Substitutions in a minibinder against TsaE

The target is the tRNA threonylcarbamoyladenosine biosynthesis protein TsaE, from an unclassified member of the Parcubacteria group.

Target sequence: MKRAENNTNIRTRNAEETKKIAAEMGRKLLVDIQAGAVTGPVILALQGDLGAGKTTFVQGLASGLGIDARVTSPTFTIMQRYPIPGLNGSLYHIDCYRLEGGEQLDAIHFNDIVADSRSIIAIEWPERVGARVPRGAHTVKFREGRRDEREIEIDFS

Starting binder sequence: MVEELSREAFDELVRSDNPIAVYEFISPDDPDGRLSVFVAEDGIYLAVSRVGGDDFREQLDEVREALEEYFDDVPEEALERIEDAID

Predicted starting complex, target first:
Amino acid sequence: MKRAENNTNIRTRNAEETKKIAAEMGRKLLVDIQAGAVTGPVILALQGDLGAGKTTFVQGLASGLGIDARVTSPTFTIMQRYPIPGLNGSLYHIDCYRLEGGEQLDAIHFNDIVADSRSIIAIEWPERVGARVPRGAHTVKFREGRRDEREIEIDFS
Amino acid sequence: MVEELSREAFDELVRSDNPIAVYEFISPDDPDGRLSVFVAEDGIYLAVSRVGGDDFREQLDEVREALEEYFDDVPEEALERIEDAID
């Protein structure tokens, strides 16, 4: 299997630019999945501190996938699922911030979610669940810059 | 409309129907405690799984905020049903 580009660095000036970049990714993923160019679930492991742009990125991704809901990150939510228009699959937004270990993902049937070849899974705070993050996950690292700037590093697996 | 389902019926609903969204809330005090919410066009279905004395009453505001993404005004009687179900 030939590997795609392994590393991309993006700087954004504000939240709107972060959403736009993520929306472009969502639109491309939708097209690629519909065309059969993607052969398994797309898993994004989102790393970064509170306020670093992770949820903003998921909002953009949802928009690019055609999801008409405002994506939020409520304090006690572990998972939100949004069916993707035009696909037999969903966007899953999983936030591990409050988890103490990976076994807590069993309650949401995590293994079934990450095995769903038509789904896109965005995992915030993946370090909280360690080895439960599949090896095929793409790592997305978020850092705050000056003012509203963000640095986003995507390491494609 | 607010309807509480058994865990088994909720799981079947998720398998057999297309939601607007599904939310899974976890209890901060009990890793097995879970509040599940299936958002449909005509209202919500919910299921509660708890162990021991945990509750989700402190999460009521978050549930209301999530519902307000989909419904203009969440009636107090709907919030009361949710509160009763998570008690």

Every interface here is a computed model, and every effect on binding is predicted from those models rather than measured.

1. How does E24F/Q59M/E69D affect the predicted favourability of binding? Result: It goes down relative to the starting design, which remains the parent sequence. On the binder's second strand, Phe24 keeps glutamate's backbone hydrogen bonds to target Ile78 and Met79. In the binder's second helix, Met59 still touches target Phe76, and Asp69 retains the salt bridge to target Arg70. No single substitution can be blamed from this variant.

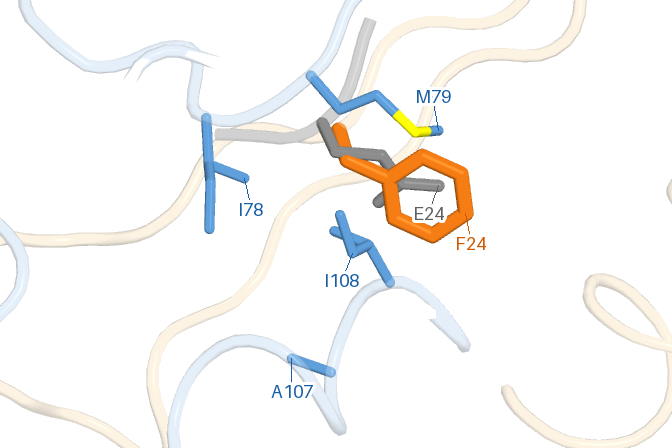
E24F beside target Ile78, Met79 and Ile108, with the old side chain gray, the new one orange and target residues blue. Throughout, dashed lines are the polar contacts of just the one model drawn; the text goes by what most predictions agree on, which may be fewer bonds.

2. True or false: the I26L/P28E/F56L variant is predicted to bind less tightly than the parent sequence. Result: True. Binder Leu26 still rests against target Ile78 but loses isoleucine's backbone hydrogen bond to target Phe76. In a binder loop, Glu28 trades proline's contact with that same phenylalanine for a salt bridge to target Arg98. Binder position 56, in the second helix, has no consistent target contact either way.

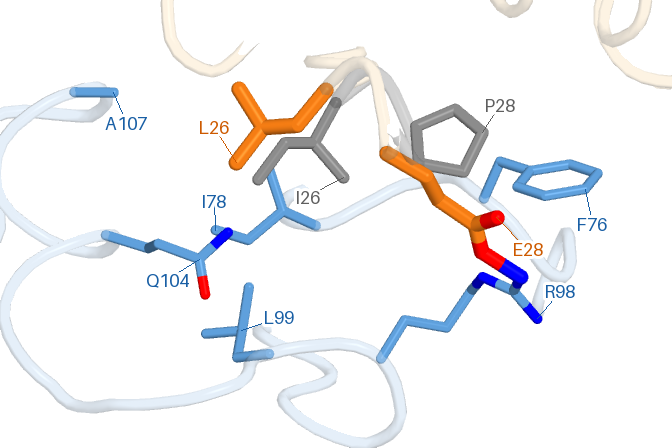
I26L/P28E with target Phe76, Ile78 and Arg98.

3. Is the computed effect of E69D on affinity positive, negative or null? Result: Essentially null, so the parent sequence stands. Like glutamate, binder Asp69 lies against target Arg70 and pairs with its charge, suggesting that either length of acidic side chain can reach.

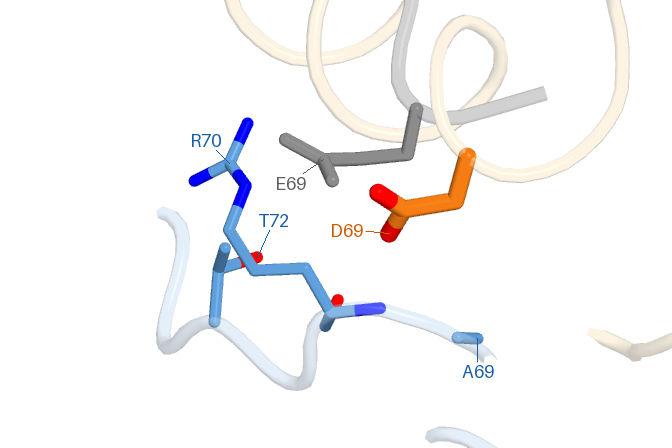
E69D with target Ala69, Arg70 and Thr72.

4. How would you categorise V22A/E24S/F25L: affinity-enhancing, affinity-reducing or affinity-neutral in the model? Result: Strongly affinity-reducing, as modelled. In the parent sequence, strand residues Val22, Glu24 and Phe25 lie against target Arg81, Met79 and Thr77, respectively. Shrinking all three may undermine the strand pairing, but the variant cannot be placed reliably on the target, so its contacts are unknown.

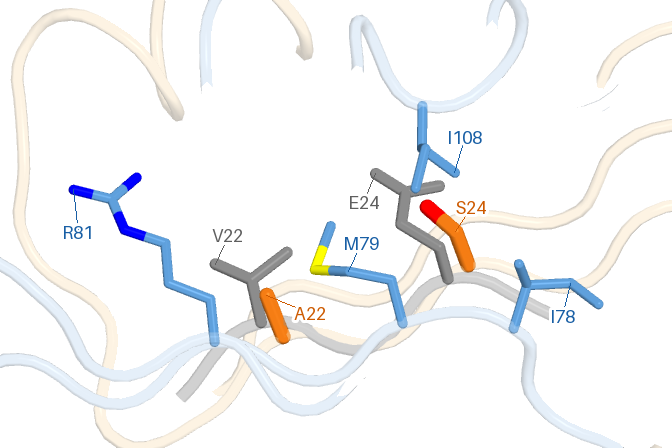
V22A/E24S with target Ile78, Met79, Arg81 and Ile108.

5. What is your best estimate: does E24F alone strengthen, weaken or preserve binding? Result: It weakens it greatly, by this estimate. Binder Phe24 keeps the backbone bonds and the packing against target Met79 and Ile108, and adds packing against target Ile78. Elsewhere, binder Glu62 loses a hydrogen bond to target Thr75. A ring looks suited to these nonpolar neighbours, and the contacts do not explain so large a loss.

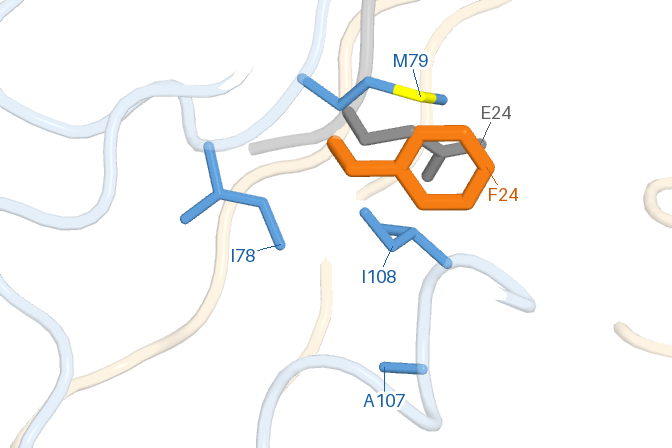
E24F among target Ile78, Met79, Ala107 and Ile108.

6. For predicted binding, is E24Q an upgrade or a downgrade? Result: A downgrade. Binder Gln24 reproduces glutamate's contacts with target Ile78, Met79 and Ile108. Since the amide is nearly the same size as the acid, the negative charge may matter, although no salt bridge is seen here.

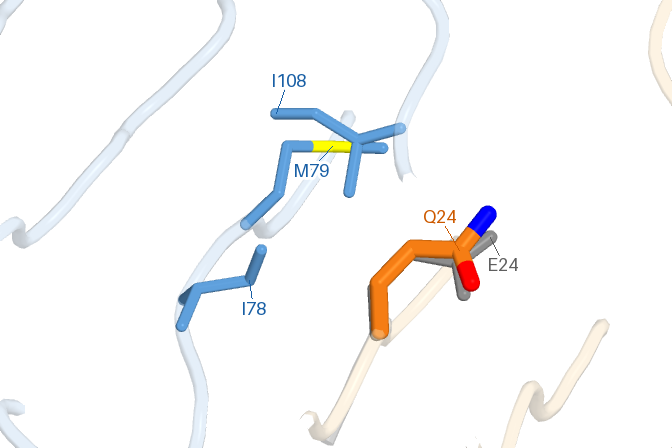
E24Q with target Ile78, Met79 and Ile108.

7. What does Q59M do to the computed favourability of binding? Result: It goes up, and this variant becomes the parent sequence. Both side chains reach from the binder's second helix to target Phe76. Methionine replaces a polar amide with a flexible, nonpolar thioether, plausibly a better partner for an aromatic ring. The gain comes despite lost contacts elsewhere, including that of binder Tyr70 with target Ala69.

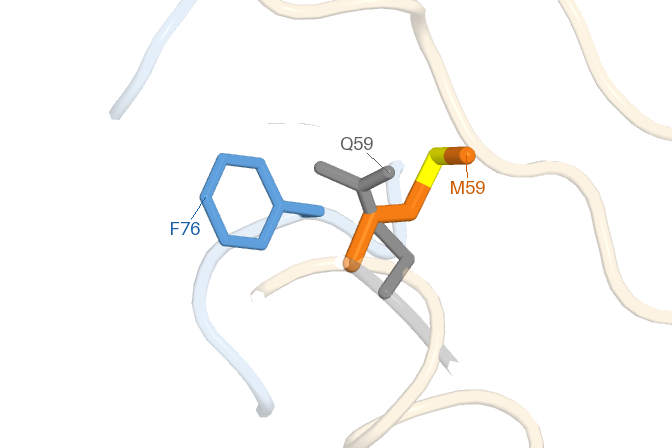
Q59M beside target Phe76.

8. True or false: with Met59 in place, the E24F variant is expected to bind less tightly than the parent sequence. Result: True, and by a wide margin. Binder Phe24 again preserves glutamate's strand pairing and packing. New contacts elsewhere, such as binder Phe25 against target Phe76, do not rescue it.

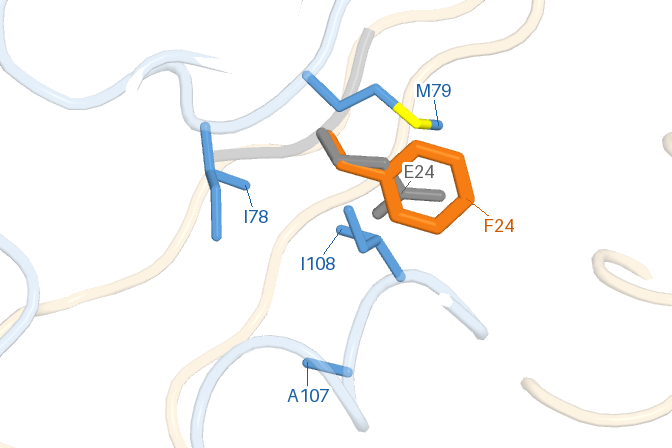
E24F with target Ile78, Met79, Ala107 and Ile108.

9. Is the effect of E24F/P28E/E69D on modelled affinity positive, negative or null? Result: Strongly negative. Binder Glu28 gives up proline's contact with target Phe76 to pair with target Arg98, while binder Asp69 exchanges a hydrogen bond to the backbone of target Arg70 for a salt bridge. Binder position 24 keeps its contacts, but E24F is costly alone and could account for the decline.

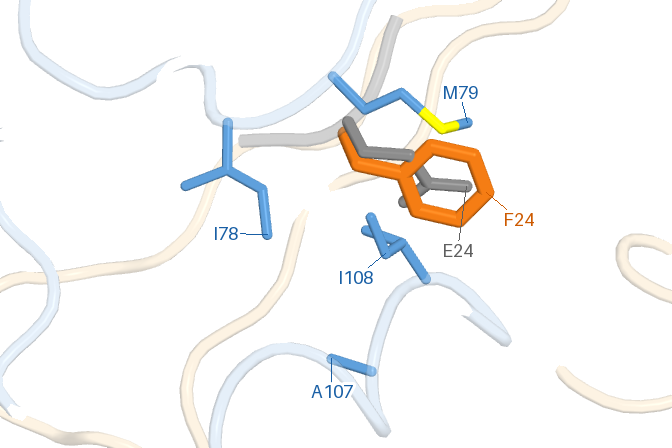
E24F near target Ile78, Met79 and Ile108.

10. Where does E24N belong: predicted to enhance affinity, reduce it or leave it alone? Result: It is predicted to reduce it sharply. Binder Asn24 holds the backbone bonds, but its packing shifts from target Met79 and Ile108 to Ile78 and Ile108. Asparagine lacks both glutamate's charge and its reach, and either may contribute.

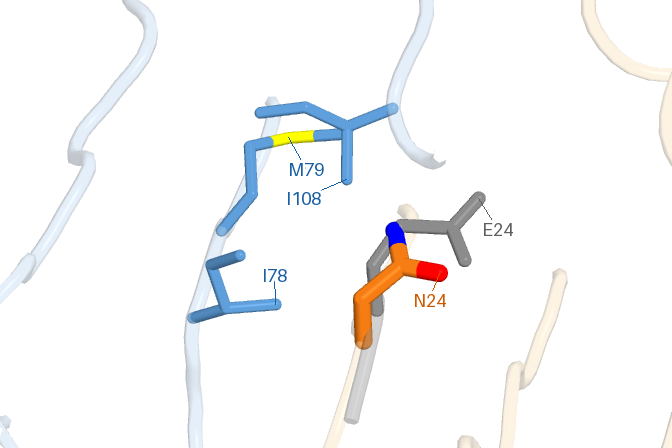
E24N with target Ile78, Met79 and Ile108.

11. Would you estimate that E62M strengthens, weakens or preserves binding? Result: It weakens it, by this estimate. From the binder's second helix, Glu62 hydrogen bonds to the backbone of target Thr75 and Phe76. Methionine still touches target Pro74 and Thr75 but loses those bonds and the Phe76 contact. This target loop appears to need a good hydrogen bond acceptor.

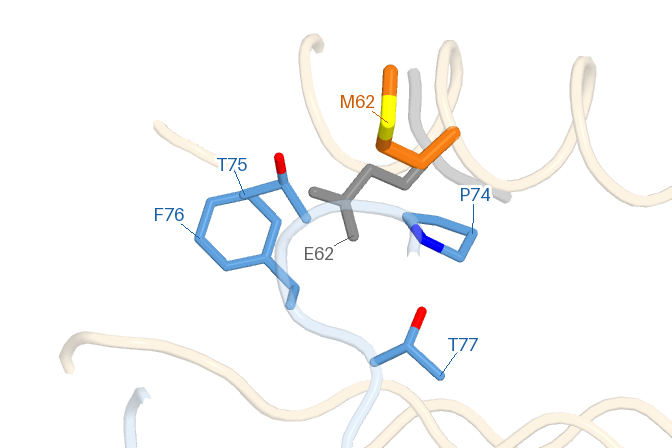
E62M with target Pro74, Thr75, Phe76 and Thr77.

12. Is I20L/I26L/S49E an upgrade or a downgrade for modelled binding? Result: An upgrade, and all three substitutions join Met59 in the parent sequence. On the binder's second strand, Leu20, like isoleucine, only grazes target Arg81 to Pro83, while Leu26 keeps the backbone bond to target Phe76 but stops packing against target Ile78. Binder position 49, on the fourth strand, makes no lasting target contact before or after. New hydrogen bonds link binder Tyr23 to target Tyr82 and binder Glu62 to target Thr77. The benefit may therefore be indirect, and no one substitution can take the credit.

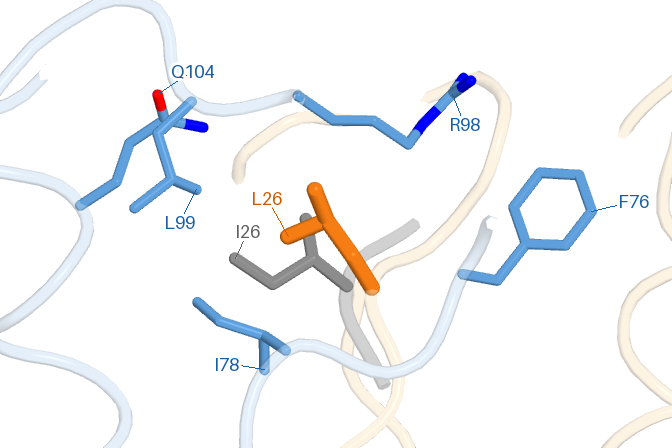
I26L with target Phe76, Ile78, Arg98, Leu99 and Gln104.

13. How does the predicted favourability of binding respond to E24F/E69D/Y70H? Result: It is about unchanged, and the parent sequence is kept. Binder Phe24 adds contact with target Ala107, and binder Asp69 adds a salt bridge to target Arg70. Next along that binder helix, His70 loses tyrosine's faint contact with target Ala69 and Tyr82. Why E24F is tolerated in this company is unclear from the contacts.

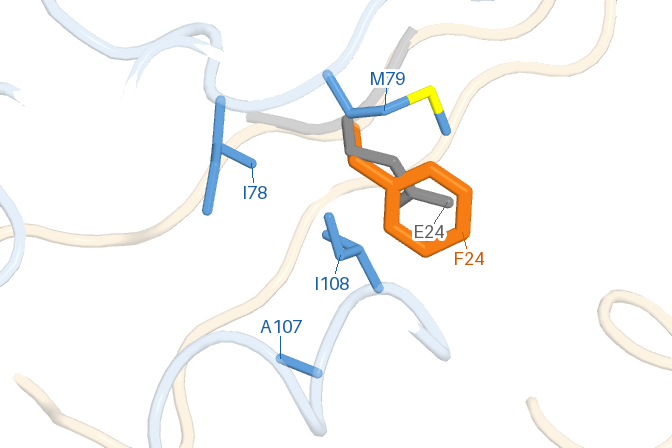
E24F beside target Met79, Ala107 and Ile108.

14. True or false: E24F/P28E/E69D loosens the predicted binding of the current parent sequence. Result: True, considerably. Binder Phe24 keeps glutamate's contacts, and binder Asp69 gains a salt bridge to target Arg70. Binder Glu28, however, loses proline's packing against target Phe76 and this time only brushes target Arg98. The contact of binder Arg34's packing with target Ala107 also goes. The separate effects cannot be untangled.

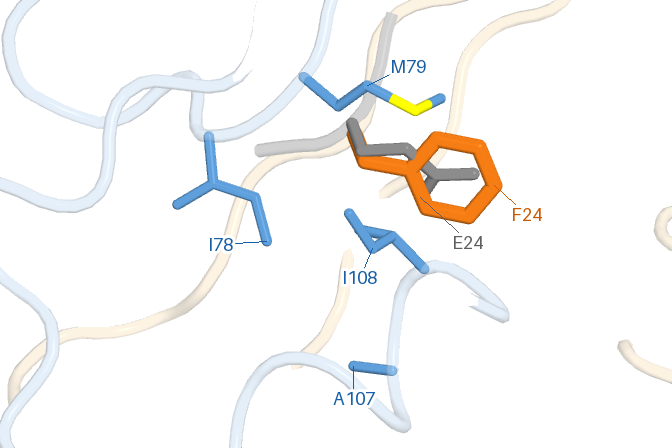
E24F with target Ile78, Met79 and Ala107.

15. Is the expected effect of P19R on affinity positive, negative or null? Result: Strongly negative. Binder Pro19, in the loop before the second strand, rests against target Arg81, whereas arginine merely skims target Pro83. Binder Ala21 and Tyr23 also lose their contacts with target Tyr82. Proline's rigidity may help position the strand, and a positive charge near target Arg81 may be unwelcome.

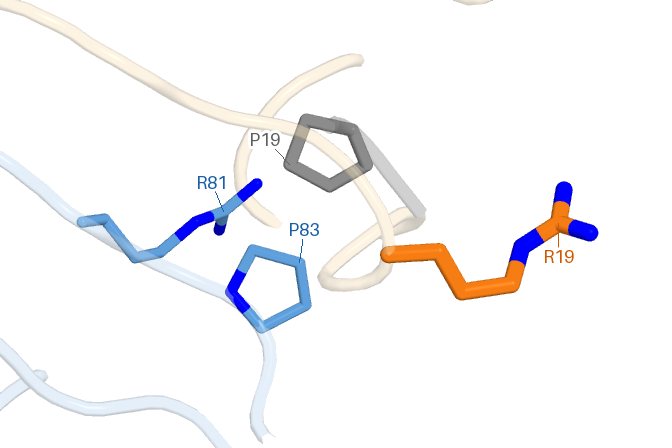
P19R with target Arg81 and Pro83.

16. Would you class V22Y as affinity-enhancing, affinity-reducing or affinity-neutral in the model? Result: Markedly affinity-reducing, by prediction. Binder Tyr22 retains valine's backbone bonding and packing with target Arg81 and also reaches target Met79, but binder Tyr23 loses its hydrogen bond to target Tyr82. Compact, branched valine may support this strand better than a bulky ring does.

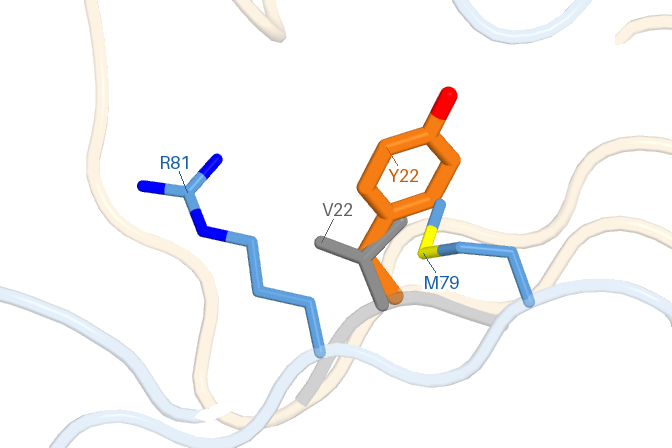
V22Y with target Met79 and Arg81.

17. By your estimate, does L26K strengthen, weaken or preserve binding? Result: It is predicted to weaken it greatly. Binder Lys26 keeps the backbone bond to target Phe76 and adds contacts with target Ile78 and Gln104. A likely cost is placing a charge beside nonpolar side chains, which neither leucine nor isoleucine does.

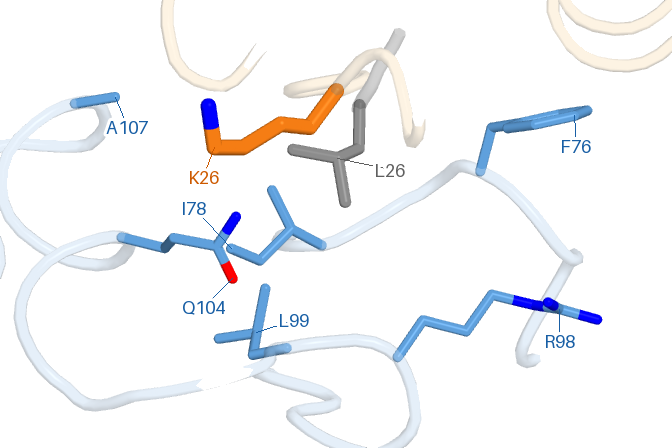
L26K with target Phe76, Ile78, Arg98 and Gln104.

18. For computed binding, is E24L an upgrade or a downgrade? Result: A large downgrade. Binder Leu24 maintains the strand pairing but packs against target Ile78 in place of Met79, while binder Glu62 loses its hydrogen bonds to target Thr77 and gains one to target Thr75. A nonpolar side chain again fails to improve on glutamate.

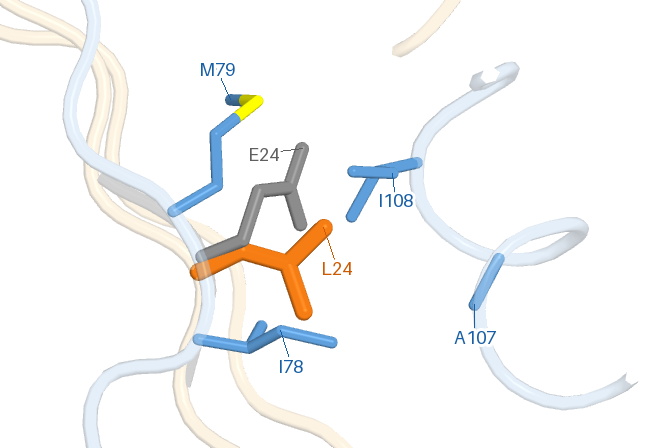
E24L with target Ile78, Met79, Ala107 and Ile108.

The best design is variant 12, which carries I20L/I26L/S49E/Q59M. It is predicted to bind far better than the starting design, with a confidently modelled interface.

Final binder sequence: MVEELSREAFDELVRSDNPLAVYEFLSPDDPDGRLSVFVAEDGIYLAVERVGGDDFREMLDEVREALEEYFDDVPEEALERIEDAID

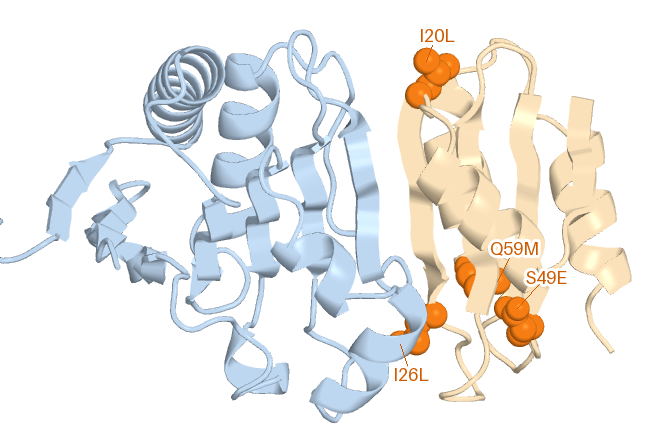
The final complex, with the target pale blue, the binder pale orange and the side chains of I20L/I26L/S49E/Q59M as orange spheres.

What does this target want from a binder? The predictions favour a strand whose positions 22, 24 and 26 pair with the target backbone between Phe76 and Arg81, preceded by proline at 19. They prefer compact valine at 22, glutamate at 24 despite its nonpolar neighbours, and leucine or isoleucine at 26. On the binder's second helix, they favour nonpolar Met59 against target Phe76 and Glu62 hydrogen bonding to the surrounding target loop, while either acid at 69 suits target Arg70.

The predictions argue against basic residues at binder positions 19 and 26, tyrosine at 22, methionine at 62, and every lone replacement tried for Glu24. Added contacts alone are a poor guide, since several variants gain them and are still predicted to bind less well.